User: What is the target?

Model: It is a polyhydroxyalkanoic acid system family protein from Oxalobacteraceae, possibly just one domain of it.

User: Here are the sequences. Where does the binder sit?

Target: MAEIRIHQPHALTLDRARAAAQAMAERMASEFGASYAWEGDMLRFRQTGAQGTLALLDGEARLELELGGMMSAFASMIEEKLSRKMREIFTA

Starting nanobody: QVQLQESGGGLVQAGGSLRLSCTTSGLTSSINILSWFRQAPGEEREFVGAIDWGDGSTDYADSVKGRFTISRDNAKNTFYLQMNSLKTEDTAVYYCAALSFGSGRGVKPRLYWGQGTQVTVSS

Modelled complex:
């Protein structure tokens, strides 16, 4: 099992941060087949071999992801891609 | 359907080099991560390295960083593992694998395996 934790600072308004998170969730659903649901200001997402949350905090987006099974072997590559994507989405 | 076939394995002396090839077919428009794993007798299958088929970015296990390089030839649907400065500890069956993601909600990721190719590093 591997854990990924990404803390992405941002200066977005709540509305824009939420829109960015929604865009990321839609990409995760289309590209990785993940399902997602909002719980307040937190996205919860799930996929076979992966689950996690994206929390919208004051001035920061925090991604926590757990990878199990053979997915954990790809953790470094997944983390790099997610970090880059979060930076792109949350720093307009 | 996805098919993977390794080639290029063999016997090589320590300090030598060897290049493995993996030819792929059936990889669709899904996101695909192509990878090499290895398994020594009595051990679990171990990640060696991977390449994102789309953008060419790579990642490697610490035990092989600086010695092994993965590359791709998209026109030939083939990716490679160049192994340099080989050690006896690198002796294993090497497998190529593809982690393939489908489009749309609920489509599960699939991990496909080749049949493996033996690499033996003698001292």
């Amino acid at each position: 099992m591997a854990e990924i934790r990404i803390h992405q600072p941002h200066a977005l308004t709540l509305d824009r941060a939420r829109a960015a998170a929604q865009a990321m969730a839609e990409r995760m659903a289309s590209e990785f087949g993940a399902s997602y649901a909002w719980e307040g200001d937190m996205l919860r997402f799930r996929q076979t071999g992966a689950q996690g949350t994206l929390a919208l905090l004051d001035g920061e987006a925090r991604l926590e992801l757990e990878l199990g099974g053979m997915m954990s072997a790809f953790a470094s590559m997944i983390e790099e891609k997610l970090s880059r994507k979060m930076r792109e989405i949350f720093t307009a | 359907q996805v098919q993977l076939q390794e080639s290029g394995g063999g016997l090589v002396q320590a300090g030598g080099s060897l290049r493995l090839s993996c030819t792929t077919s059936g990889l669709t428009s899904s996101i695909n991560i192509l990878s090499w794993f290895r398994q020594a007798p009595g051990e679990e299958r171990e990640f060696v390295g991977a390449i994102d088929w789309g953008d060419g970015s790579t990642d490697y296990a610490d035990s092989v960083k600086g010695r092994f390089t993965i590359s791709r030839d998209n026109a030939k649907n083939t990716f490679y593992l160049q192994m340099n400065s080989l050690k006896t500890e690198d002796t294993a069956v090497y497998y190529c694998a593809a982690l393939s993601f489908g489009s749309g909600r609920g489509v599960k990721p699939r991990l496909y395996w080749g049949q493996g190719t033996q690499v033996t590093v003698s001292s």

Model: It covers a largely helical, nonpolar patch that includes target F32, M70, M71, F74 and M77, with K81 nearby. Numbering is sequential along each chain, not by an antibody scheme. All structures and binding outcomes here are predicted, not measured. Each mutant is compared with the parent, the best design so far.

User: Would D52I+L99Y make a stronger or weaker binder?

Model: Weaker, by prediction, with no reliable pose. Binder D52 in CDR2 forms a salt bridge with target K81, and L99 in CDR3 rests against target M71 and F74. Lost charge or added bulk could be responsible.

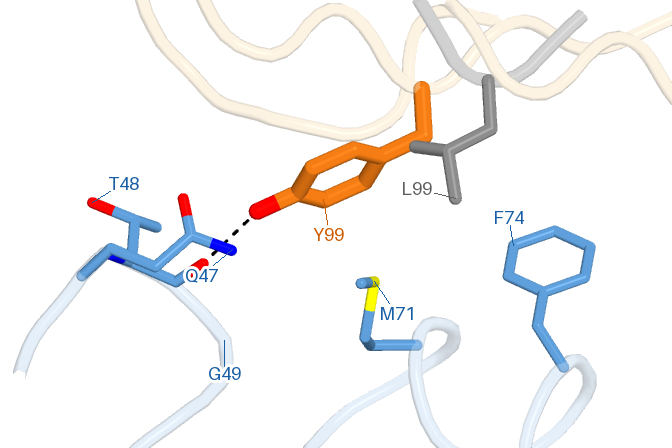
L99Y near target M71 and F74, with the old side chain gray, the new one orange and target residues blue. Each close-up shows one of several predicted models, with close polar atoms joined by dashes; some don't hold up in repeat predictions, and the text doesn't count them.

User: How does S103T compare with the parent?

Model: It probably matches it. Either side chain at this CDR3 position only grazes target S30, so the extra methyl has little to do.

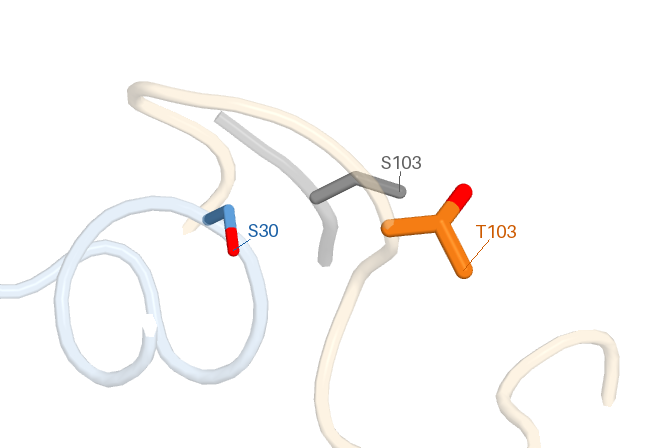
S103T beside target S30.

User: Any binding penalty from D52R?

Model: Yes, a penalty is predicted, and the pose becomes uncertain. Arginine replaces the acidic partner of target K81 with a like charge, which probably repels it.

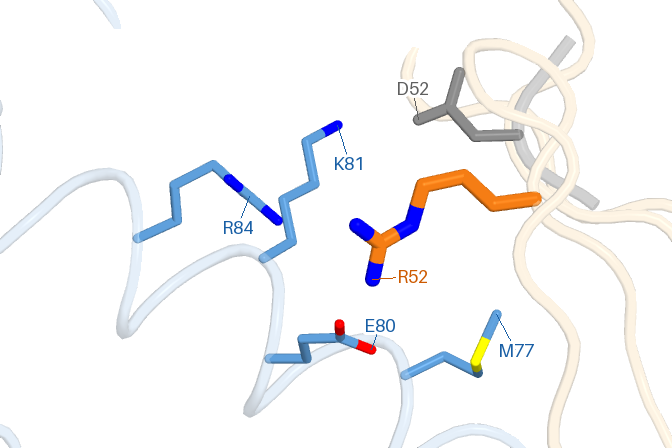
D52R near target M77, E80, K81 and R84.

User: Is P109Q stronger or weaker?

Model: Neither; predicted binding is comparable. This CDR3 residue trades contact with target Q47 for M71, apparently an even exchange.

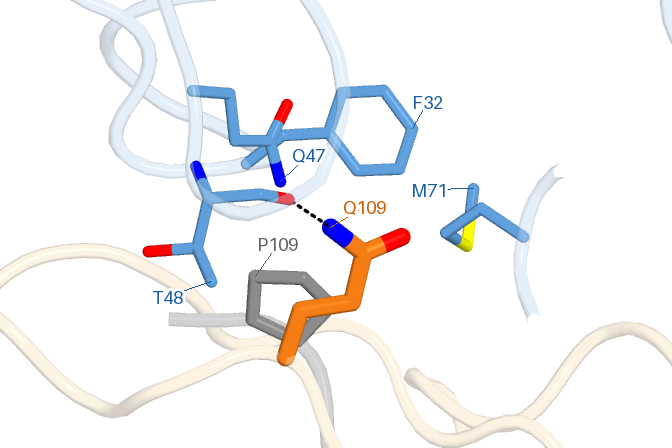
P109Q near target Q47 and M71.

User: How does P109S fare?

Model: It probably ties with the parent. Serine gives up target Q47 and hydrogen-bonds to the target's F32 backbone. Proline seems dispensable in this pose.

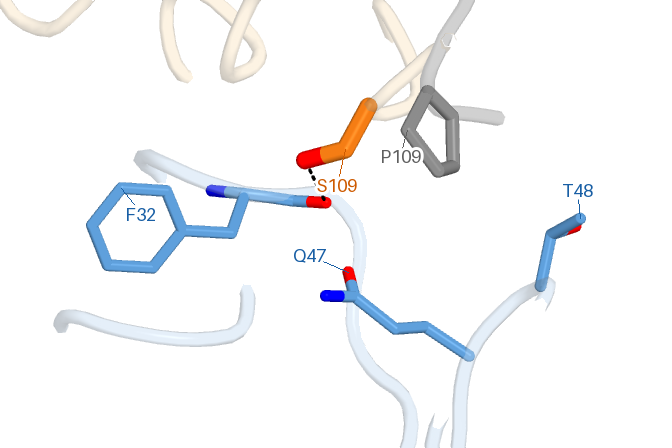
P109S near target F32 and Q47.

User: Does G102F+G106R+V107L carry a penalty?

Model: A predicted one, yes, with no dependable pose. All three original CDR3 residues skim the target around G33. Larger side chains may crowd it, or the loop may need glycine's flexibility.

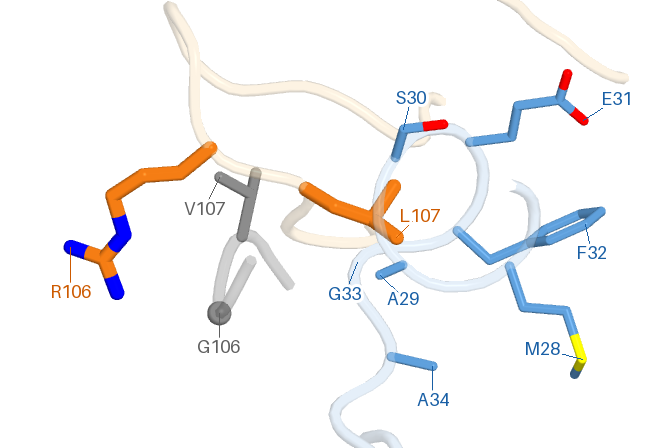
V107L and G106R laid onto the parent's pose, near target F32 and G33.

User: Does D55Y strengthen or weaken binding?

Model: Neither, in the model. This CDR2 residue loses its salt bridge with target K81 and leans on target R84 instead. The new contact may compensate, or this bridge may matter less than that of D52.

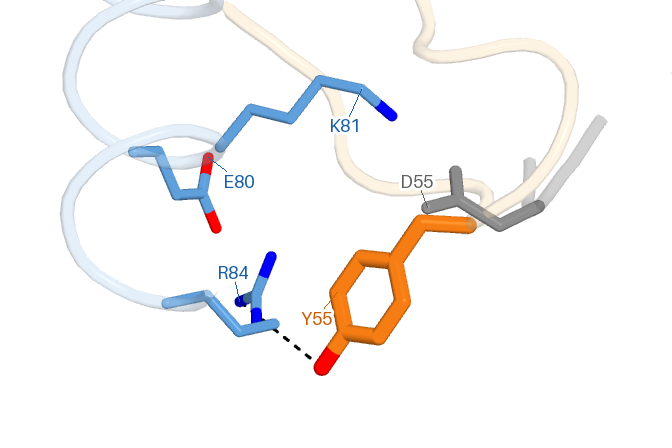
D55Y near target K81 and R84.

User: Evaluate L99I+G102Y+P109V against the parent.

Model: It probably underperforms, and its placement is unresolved. The edits reshape the leucine on target M71 and F74, enlarge a glycine near target F32, and replace the proline on target Q47. Their effects can't be separated.

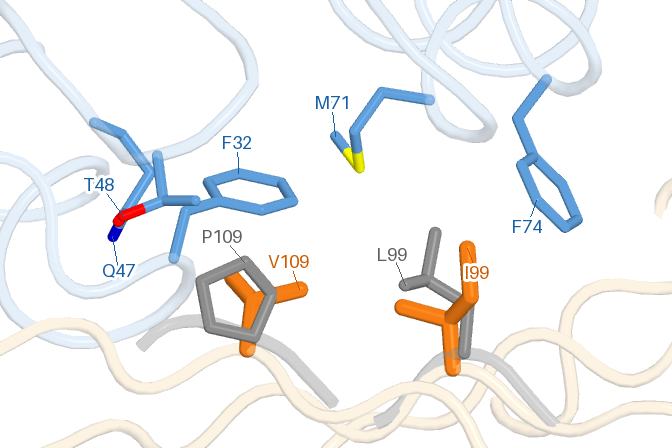
P109V and L99I laid onto the parent's pose, near target Q47, M71 and F74.

User: Is there a penalty for K108L?

Model: None; it's a predicted bonus, and this becomes the parent. The CDR3 lysine only brushes target Q47 and T48, whereas leucine nestles among M28, F45, R46, Q47 and A50. That partly nonpolar surface likely suits an uncharged side chain. The pose shifts too: binder L99 gains target I78, while binder F101 leaves target F32.

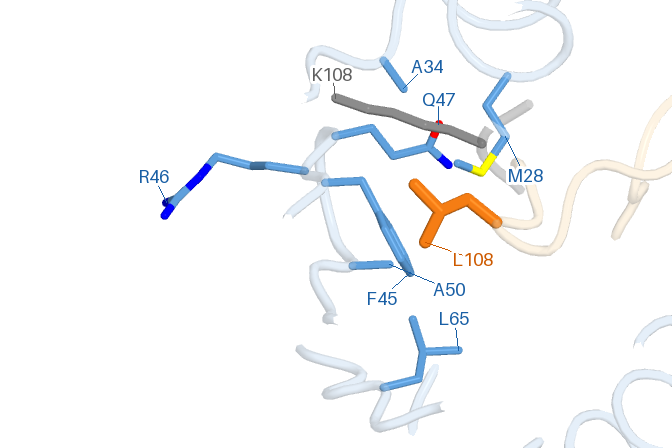
K108L near target M28, F45 and Q47, with the old binder laid onto the new pose.

User: Stronger or weaker with G102K?

Model: Weaker, as modelled. Lysine reaches target F32, but binder R105, V107 and L111 lose target I89, L63 and M71, respectively. One local gain seems to unsettle the rest of CDR3.

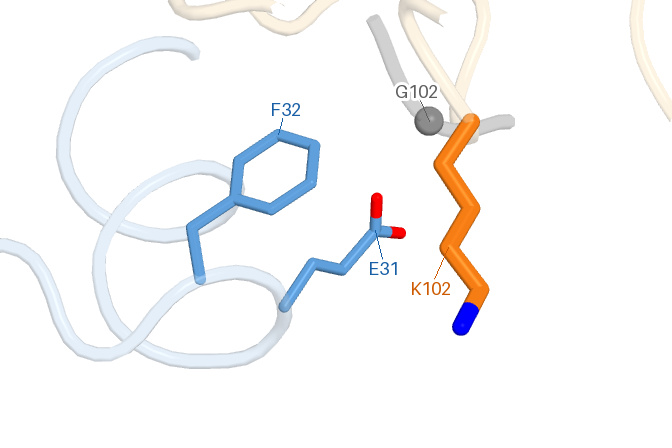
G102K beside target E31 and F32.

User: How does S35A compare?

Model: It probably outperforms the parent and replaces it. This CDR1 position touches target F74 more lightly as alanine, but dropping a hydroxyl beside an aromatic ring may help. Elsewhere, binder R110 gains a hydrogen bond to the target's F32 backbone, while binder A50 and L111 lose F74.

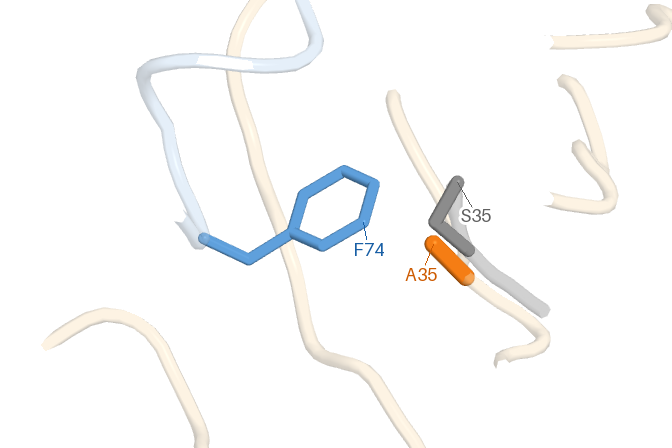
S35A beside target F74.

User: Any cost to G102K+V107I?

Model: Yes, a large predicted one. Lysine again meets target F32. Binder V107 now sits among target M24, M28, F45, L63 and L82; isoleucine loses M28, and neighboring binder L108 loses target A50. The fit may be tight, though either edit could contribute.

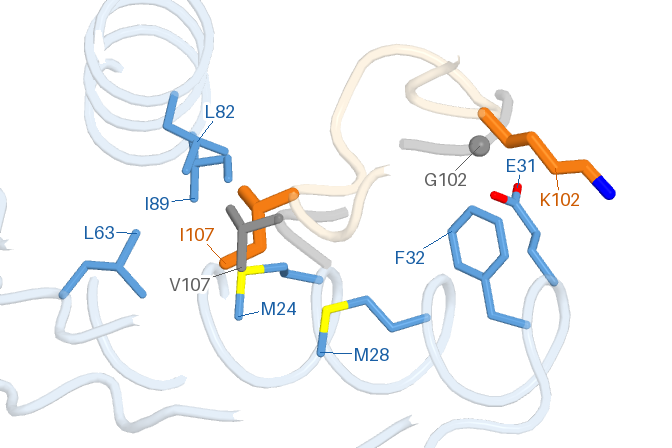
V107I and G102K near target M24, M28, F32 and L82.

User: Would S100Y+F101Y+G102K bind more strongly or weakly?

Model: More strongly, by prediction, making it the parent. Binder Y100 settles against target F32, which serine only grazed, and K102 lies along target E31 and F32. Y101 keeps target K81 but loses L82 and K85. Aromatic contact and lysine's proximity to an acid may help. G102K hurts alone in an earlier parent, so context seems to matter, and the credit belongs to the trio.

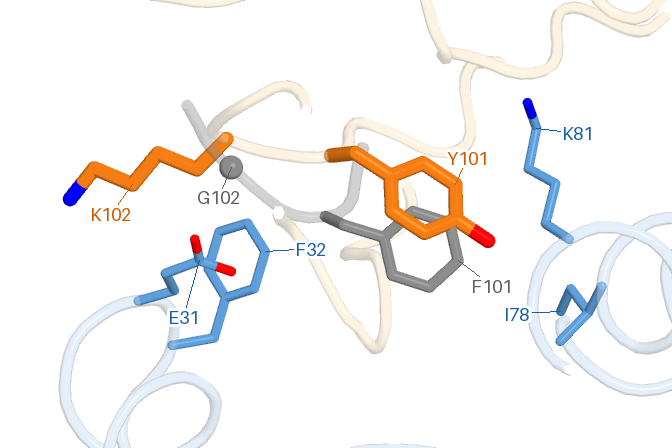
F101Y and G102K near target E31, F32 and K81, with the old binder laid onto the new pose.

User: How does D59T measure up?

Model: It probably falls far below the parent. Threonine at this CDR2 position makes fuller contact with target M77 than aspartate does, so the contacts don't explain the drop.

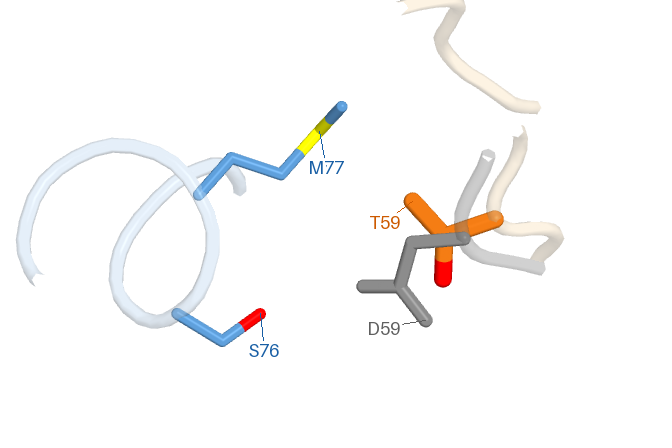
D59T beside target S76 and M77.

User: Any penalty from D52K+G106R+V107I?

Model: Yes, a heavy predicted one, with no trustworthy pose. The edits reverse the charge facing target K81, put arginine near target R27 and K85, and enlarge the valine against target M24 and M28. Repulsion and crowding are both plausible.

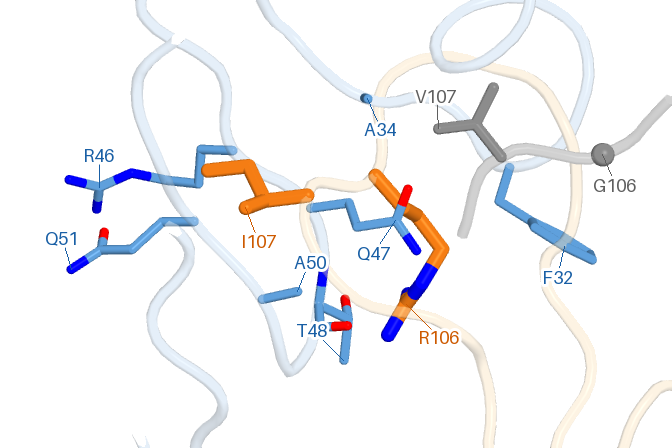
V107I and G106R laid onto the parent's pose, near target F32, R46 and Q47.

User: Is L99F+G106I stronger or weaker?

Model: Much weaker, by prediction, and the model can't place it with confidence. Binder L99 fits against target M71, F74 and I78, where a ring may not. Isoleucine could also restrict the loop at G106.

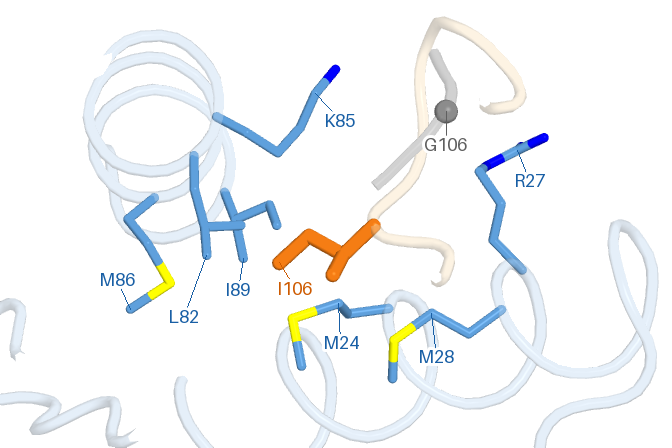
G106I laid onto the parent's pose, near target R27, M28 and K85.

User: Evaluate G54S+G104N.

Model: It probably beats the parent and takes its place. In CDR2, S54 brushes target K81, where glycine has no steady contact. In CDR3, the backbone of N104 hydrogen-bonds to target K85, previously only skimmed. Either edit might steady its loop.

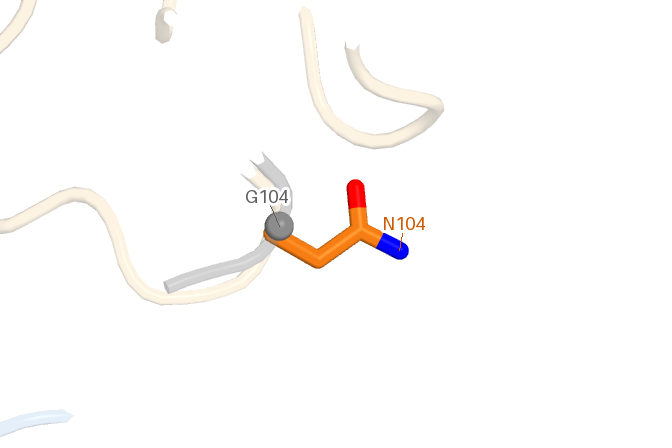
G104N, with no target residue close enough to draw.

User: Does Y112R cost anything?

Model: Yes, a great deal of predicted binding. This CDR3 tyrosine only grazes target F32, and arginine holds no steady contact. Binder I31 and I33 also lose target K81, and binder A50 loses target M77, suggesting that the tyrosine supports the binder's shape.

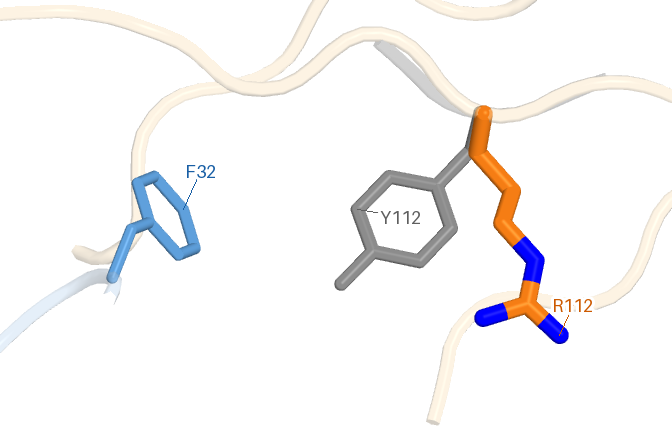
Y112R near target F32.

User: Stronger or weaker with I33V+L99V+Y100K?

Model: Far weaker, as modelled, with no settled pose. Binder I33 in CDR1 and L99 both touch target F74, and Y100 covers target F32. Shortening the first two and replacing the ring with a charge probably erodes the nonpolar contact.

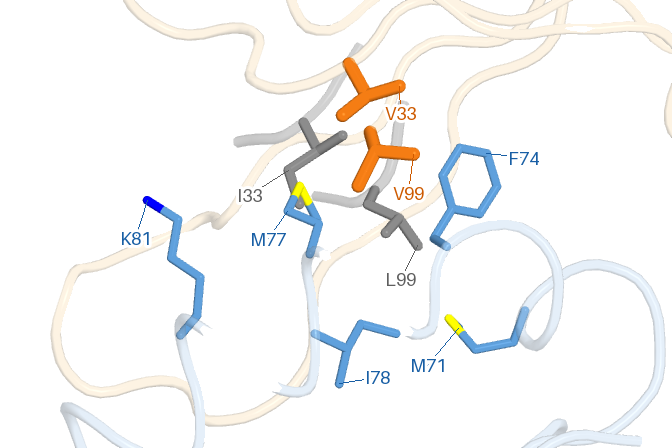
I33V and L99V near target M71, F74, M77 and I78.

User: Which design is best overall?

Model: The one carrying S35A+G54S+S100Y+F101Y+G102K+G104N+K108L. It is predicted to bind far better than the start, with a confidently modelled interface.

Final nanobody: QVQLQESGGGLVQAGGSLRLSCTTSGLTSSINILAWFRQAPGEEREFVGAIDWSDGSTDYADSVKGRFTISRDNAKNTFYLQMNSLKTEDTAVYYCAALYYKSNRGVLPRLYWGQGTQVTVSS

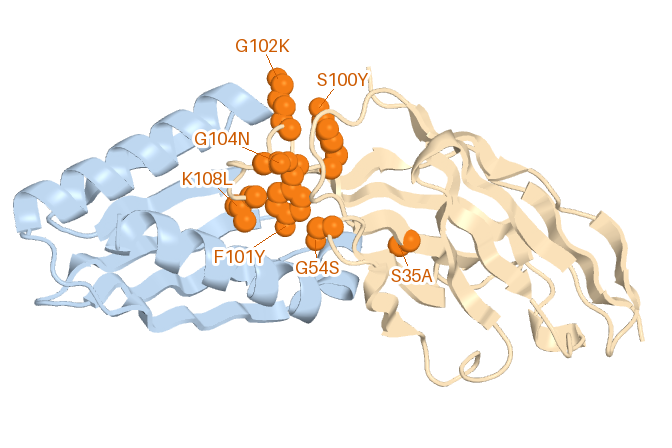
The final complex, with the target pale blue, the binder pale orange and side chains that differ from the start as orange spheres.

User: What does this target want from a binder?

Model: The predictions favor nonpolar coverage of target M70, M71, F74, M77 and I78, supplied by binder I33, L99, L111 and framework F37 and W113, with a small alanine at 35. They favor leucine at binder 108 against target M28 and F45, with V107 alongside.

Around that core, they favor acidic D52 facing target K81, the Y100, Y101 and K102 set spanning target E31, F32 and K81, and polar S54 and N104 as a pair. Binder 55, 103 and 109 tolerate the single edits tried in the starting pose.

They disfavor a positive charge at binder 52, D59T, Y112R, and G102K without the neighboring tyrosines. Every mutant altering L99, G106 or V107 also fares worse, although always with other edits, so keeping those three is a cautious inference.